Redesigning a three-helix minibinder against a MOTHER of FT and TFL1-like protein

The target is protein MOTHER of FT and TFL1-like isoform X1 from the date-plum tree, Diospyros lotus. It belongs to the same plant protein family as the flowering regulators FT and TFL1. The sequence used may be a single domain of it.

Target sequence: MEERFSDSGTIRAEDSTMVTPSVTMEVFFGTECVTNGSNIKPSIAVNPPGITISGQHSELFTLVMTDPDAPNPSEPSMREWVHWIVTDIPGGKDLTQGNEVVSYGPLCPAIGIHRVVALLFKQQRPLGLLEGVPCRAYFSTRAFASAYNLGDPVAIVFFNTQKESGKRKRSDK

The binding site is built mainly from one continuous stretch of the target. A loop runs from Leu130 to Ser140 and leads into a helix carrying Arg142, Ala143, Phe144, Ser146, Ala147 and Tyr148. A second loop, with Pro76, Ser77, Arg79 and Glu80, lies alongside. The surface is mixed: greasy and aromatic side chains such as Val133, Tyr138, Phe139 and Phe144 sit among charged ones, notably Arg79, Glu131 and Arg142.

The binder is a 77-residue minibinder made of three helices.

Starting binder sequence: QPSPEDIEVKRQMPYGHFLLQAKGSGFKNEDEAFDEAVKMYEKDFGPPSEEVREKAKKRFKKLYKKWKRKQAKKAQQ

Folding the sequences together gives this model.
């Protein structure tokens, strides 16, 4: 059939190879730089990651970070769980220069391995003050991007996370 | 614990929420806005059952009233 071009519009980790990045985005937790598919422990992601963006200072960007696998990848009944939204980020800057619409929510995967996806969109215009979301659960990146005419992502970074085992530090006596 | 139908209704709400926030002024009334929100949802999840549609419409009515009140306050400022 005509499956040559999927028109799902869903932005998933498996679709990252079909995104043609025109902007570089680097994501790091502390000193650890994220590569696509990395495993990131929740304990190192308590605070927001550092994110740097290439591009011109006259360009504005929106970051959306979500977990499509919440609360359980086998039954993702809260898909998508939105962790962070920052808008009006100038190119060539970090996220601190933008407007935080949804505050950073730390990783808290209860069961299974979750993918967390950071999507960067180039804005066509300043968005200004936006209301936050009523709930982190049931977020739709497609609905958000379509409503604000953000187009396709210009950069994507994803990583995996899971509940940490009960390991203890070896400083016990 | 939410039923599968309740989860499906909850998944519809962001479509109405963002549509009203971004483009609500372009609709003539609540029904026109709701119909568009459902069309957006259907692209991702297929058409909802009649029961789910009716529940979602009731919730959308509350969203629309809240959005209208906010628009009226902005016009006074």

Its first helix did most of the work. Ile7, Lys10 and Arg11 rested against target Tyr138, Tyr15 and Phe18 reached towards the start of the target helix, and Ala22 and Lys23 lay further along it. The second helix contributed Met40 and Asp44, and the third contributed Lys70, which formed a salt bridge with target Glu131.

All the structures and all the outcomes below were computed, not measured. Whether any of these designs binds in reality is unknown.

The first change was K10V, on the binder's first helix, where Lys10 lay against target Tyr138. The predicted interface was plausibly less stable than before, so the parent sequence stayed as it was. Val10 still touched Tyr138, so the contacts do not explain the loss. Valine is shorter than lysine and carries no charge, which may make it a poorer choice here.

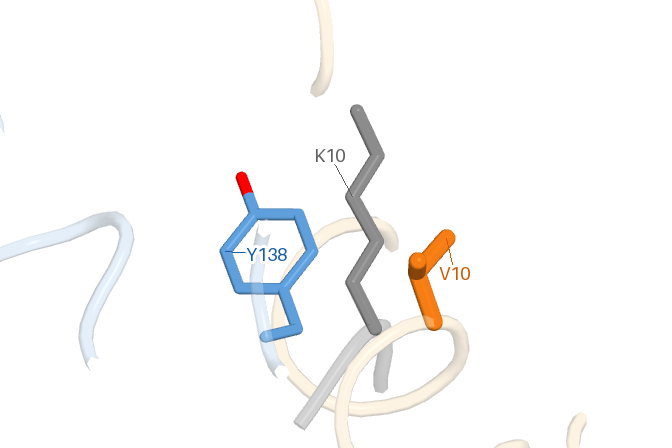
Close-up of K10V beside target Tyr138, with the old side chain in gray, the new one in orange and the target in blue. Dashes in these pictures mark polar contacts in a single prediction; some don't hold up in repeat predictions, and the text doesn't count them.

Next came Y15F. Tyr15 hydrogen-bonded to target Ser140 and also lay against Ser140 and Ala143. The predicted grip of the variant on the target loosened greatly, and the parent sequence was kept. The model could not place this variant reliably, so there are no new contacts to compare. Phenylalanine differs from tyrosine only in lacking the hydroxyl group, so the loss of that polar group is the likely reason.

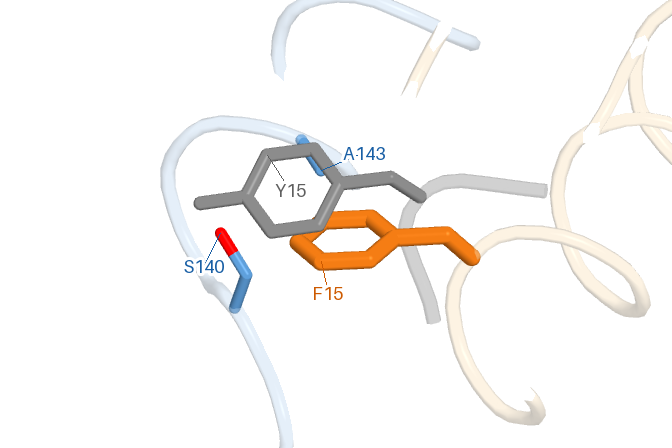
Close-up of Y15F with target residues Ser140 and Ala143.

The third variant, A22L, enlarged a small residue facing target Ala147 and Tyr148. Its predicted affinity class was badly compromised, and the parent sequence stood. Leu22 kept Ala147 but lost Tyr148, and the neighboring Lys23 lost its own contact with Ala147. The likely reason is size: leucine seems too bulky for a place where alanine fitted closely.

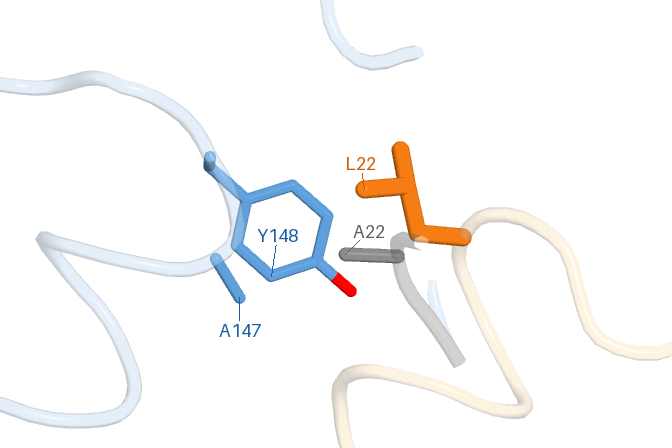
Close-up of A22L with target residues Ala147 and Tyr148.

The same alanine was then replaced by proline, A22P, starting again from contacts with Ala147 and Tyr148. Predicted affinity stood far below that of the parent sequence, which was retained. Again the model gave no dependable placement, so no contacts can be read. Proline fits poorly in the middle of a helix, and a disturbed first helix is a reasonable inference.

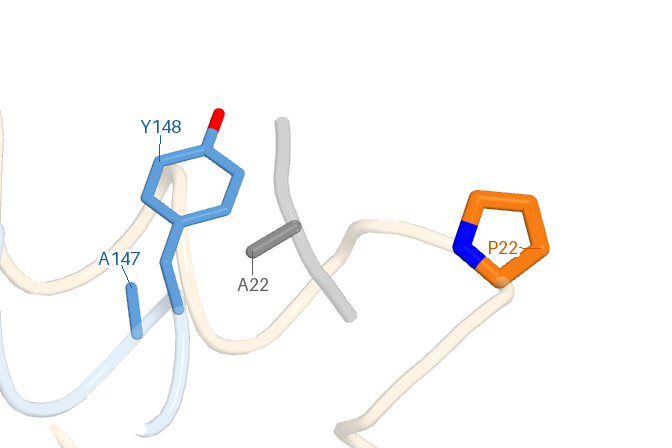
Close-up of A22P, laid onto the earlier design's pose, with target residues Ala147 and Tyr148.

In Q21K, the old glutamine sat at the edge of the site, only grazing target Leu130, Glu131 and Tyr148. Our model suggested that the change does not affect recognition of the target, and the parent sequence went forward unchanged. Lys21 did gain a contact and a salt bridge with Glu131. Lys70 was already paired with that same glutamate, so the second positive charge may have added little.

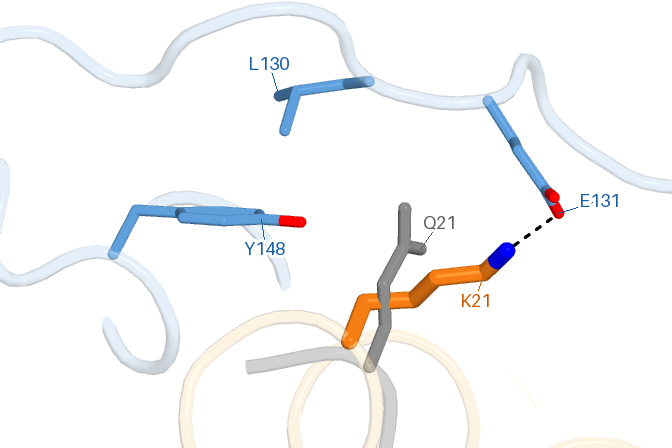
Close-up of Q21K with target residues Leu130, Glu131 and Tyr148.

D44A turned to the second helix, where Asp44 contacted target Arg142 and formed a salt bridge with it. The predicted interface was plausibly less stable, and the parent sequence was kept. Ala44 came no more than loosely near target Asp7 and Arg142, while the binder's Phe45 picked up a contact with target Ser8. Losing the charge pair with Arg142 may account for the drop, at least in this parent.

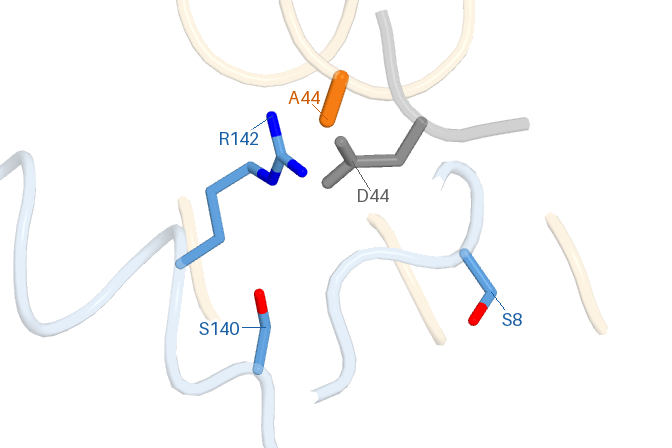
Close-up of D44A with target residues Ser8, Ser140 and Arg142.

H17F replaced a histidine that touched only target Pro134. The predicted grip of the variant on the target tightened, and H17F was carried into the parent sequence. Phe17 covered Glu131, Val133 and Pro134. A larger, fully apolar ring probably suits the greasy part of this loop better than histidine did.

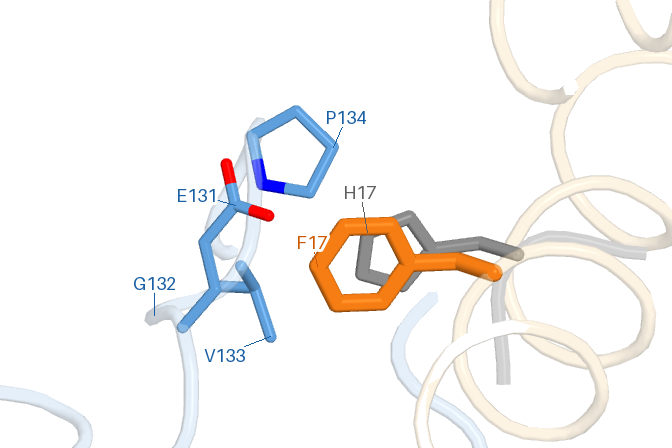
Close-up of H17F with target residues Glu131, Gly132, Val133 and Pro134.

With Phe17 in place, F18I addressed the next residue, which had lain against target Val133, Phe139, Ala143 and Phe144. The predicted affinity class was improved, and F18I joined the parent sequence. Ile18 gave up Val133 but kept the other three. Around it, Arg11 and Pro14 each gained contact with target Tyr138, and Met40 with Ala143, although Tyr15 lost its hydrogen bond to Ser140. The smaller side chain may have let its neighbors settle closer, which would outweigh that loss.

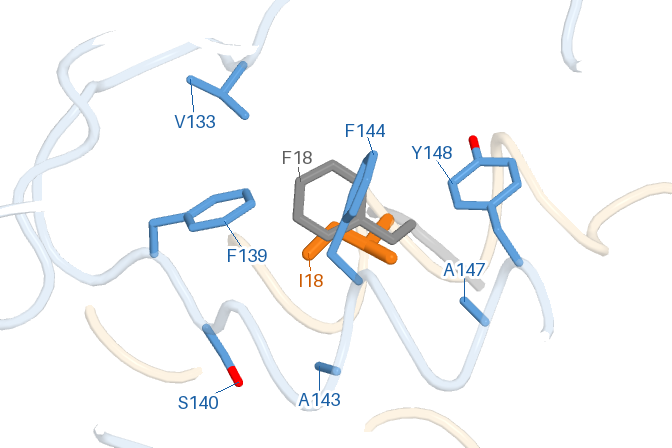
Close-up of F18I with target residues Val133, Phe139, Ser140, Ala143, Phe144, Ala147 and Tyr148.

K23L altered the lysine that lay against target Ala147. Predicted affinity stood far below that of the parent sequence, which was retained. Leu23 had no lasting contact with the target, and the whole binder shifted. Phe17 lost Gly132, while Trp67 on the third helix landed on Glu131. Leucine lacks lysine's charge, which may matter here, but the shift makes any single cause uncertain.

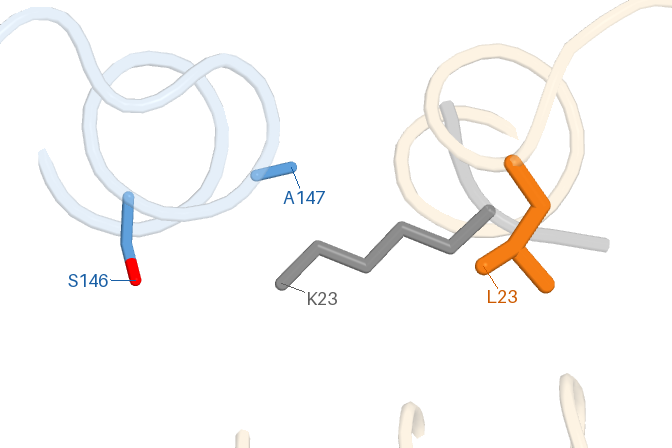
Close-up of K23L with target residues Ser146 and Ala147.

P14M replaced a proline near the start of the first helix that touched only target Tyr138. Our model suggested that the change enhances recognition of the target, and P14M was adopted into the parent sequence. Met14 reached Val133, Pro134, Cys135, Tyr138 and Phe139. Arg11 now hydrogen-bonded to the backbone of target Ser77 and Arg79, and Tyr15 regained its bond to Ser140. Methionine's long, flexible, apolar chain probably suits this greasy patch well.

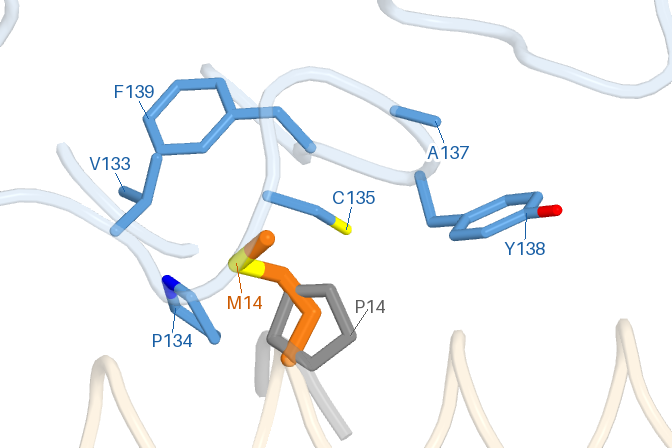
Close-up of P14M with target residues Val133, Pro134, Cys135, Ala137, Tyr138 and Phe139.

Two changes were then made together, A22R and K70T. Ala22 touched target Ala147 and Tyr148, and Lys70 held its salt bridge with Glu131. The predicted interface was plausibly much less stable, and the parent sequence stayed. Arg22 kept only Ala147, and Thr70 hardly reached Glu131. Ile18 lost Phe144, and Gln21 lost Leu130 and its side-chain bond to the backbone of Glu131, though its own backbone now bonded to Tyr148. A large residue at 22 and a missing charge at 70 could both have hurt, and this variant cannot separate them.

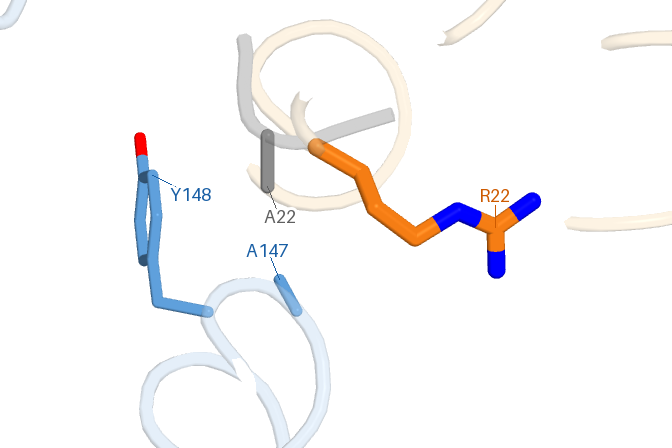
Close-up of A22R with target residues Ala147 and Tyr148.

Another pair followed, F45E on the second helix and E50K on the third. Neither Phe45 nor Glu50 had a lasting contact with the target. The predicted grip tightened, and both changes entered the parent sequence. Glu45 formed a salt bridge with target Arg79, while Lys50 still touched nothing. Arg11 also moved against Arg79, placing two positive charges close together. The new charge pair is a plausible source of the gain, but the changes were not tested apart.

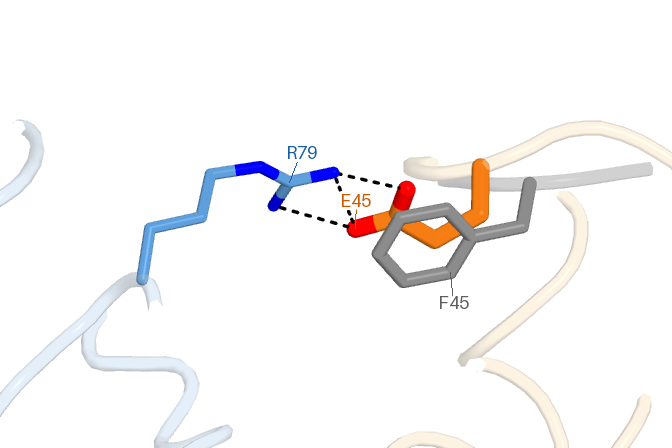
Close-up of F45E with target residue Arg79.

D44G returned to Asp44, which in this parent still formed its salt bridge with target Arg142. The predicted affinity class was unaltered, so the parent sequence remained. Gly44 made no lasting contact, and Met14 gained Cys135. The bridge was lost here as it was in D44A, this time without a predicted penalty, so its value seems to depend on the surrounding sequence.

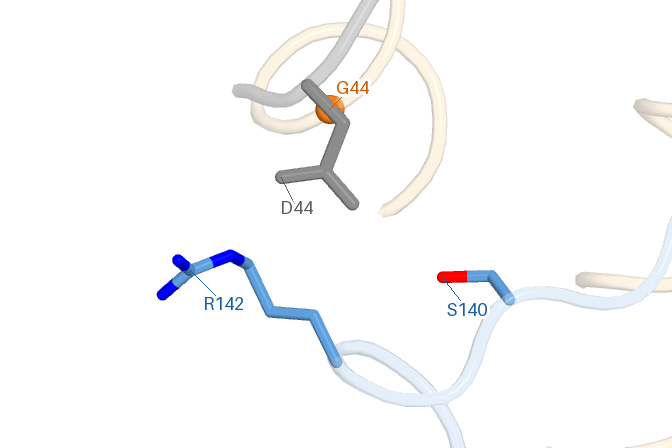
Close-up of D44G with target residues Ser140 and Arg142.

I18L exchanged one branched apolar residue for another at a position touching target Phe139, Ala143 and Phe144. Predicted affinity stood level with that of the parent sequence, which was not replaced. Leu18 kept all three contacts. Lys23 gained hydrogen bonds to the backbone of Ser146 and to Asn149, while Gln21 lost Leu130. The two side chains are so alike in size and character that an even result is unsurprising.

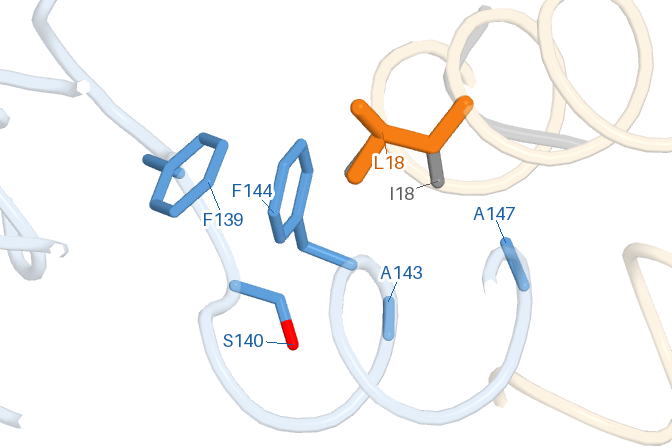
Close-up of I18L with target residues Phe139, Ser140, Ala143, Phe144 and Ala147.

M14W put a large aromatic ring where Met14 touched target Val133, Pro134, Tyr138 and Phe139. Our model suggested that the change strongly hinders recognition of the target, and the parent sequence was kept. Trp14 lost Val133 but reached Ser140 and Phe144. Ile18 was displaced from Phe139 and Ala143 onto Tyr148, and Gln21 lost Leu130, while Asp44 gained a hydrogen bond to Ser140. Tryptophan is probably too bulky here, crowding out its neighbors' contacts.

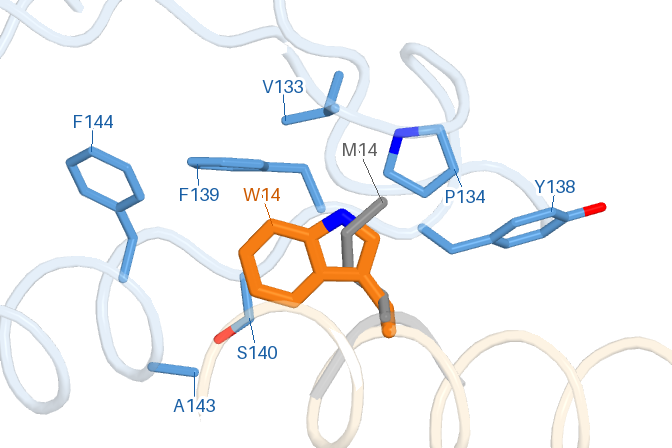
Close-up of M14W with target residues Val133, Pro134, Tyr138, Phe139, Ser140, Ala143 and Phe144.

The last variant, K10E, reversed the charge of the lysine lying against target Tyr138. The predicted interface was plausibly as stable as before, and the parent sequence stood. Glu10 kept the contact with Tyr138. Glutamate, like lysine, is a fairly long, charged residue, and that may be enough at this position.

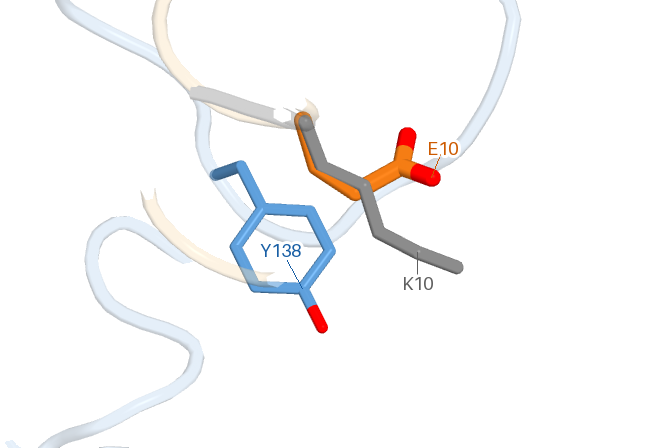
Close-up of K10E with target residue Tyr138.

The best design overall therefore combines H17F, F18I, P14M, F45E and E50K, and it is predicted to bind far better than the starting sequence.

Final binder sequence: QPSPEDIEVKRQMMYGFILLQAKGSGFKNEDEAFDEAVKMYEKDEGPPSKEVREKAKKRFKKLYKKWKRKQAKKAQQ

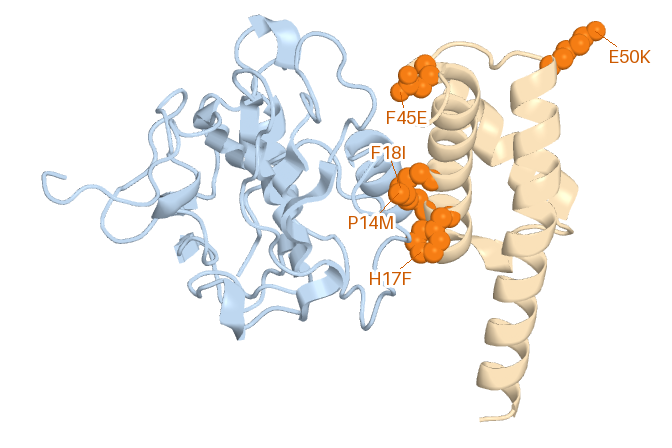
The whole final complex, with the target in pale blue, the binder in pale orange and the side chains that differ from the start as orange spheres.

What this target wants, as far as the predictions go, is a first helix that is apolar where it meets the greasy loop and small where it passes the target helix. Position 14 favors a flexible methionine over proline or a bulky tryptophan. Position 17 favors phenylalanine over histidine, against Val133 and Pro134. Position 18 favors isoleucine over phenylalanine, with leucine predicted to do equally well.

Position 15 should stay tyrosine, whose hydroxyl can bond to Ser140. Position 22 should stay alanine: leucine and proline were each predicted to be very damaging, and arginine failed too, though alongside K70T. Lysine is favored over leucine at 23.

The charged positions call for more caution. A negative residue at 45 can pair with Arg79, but its benefit was never separated from that of E50K. Lys70 pairs with Glu131, yet it was changed only together with Ala22. Asp44 helped in one parent and was dispensable in a later one. Position 21 accepts glutamine or lysine, and position 10 accepts lysine or glutamate, while valine at 10 was predicted to be worse in the original parent. The main things to avoid are bulk at 14 and 22, proline within the helix at 22, and the loss of the tyrosine hydroxyl at 15.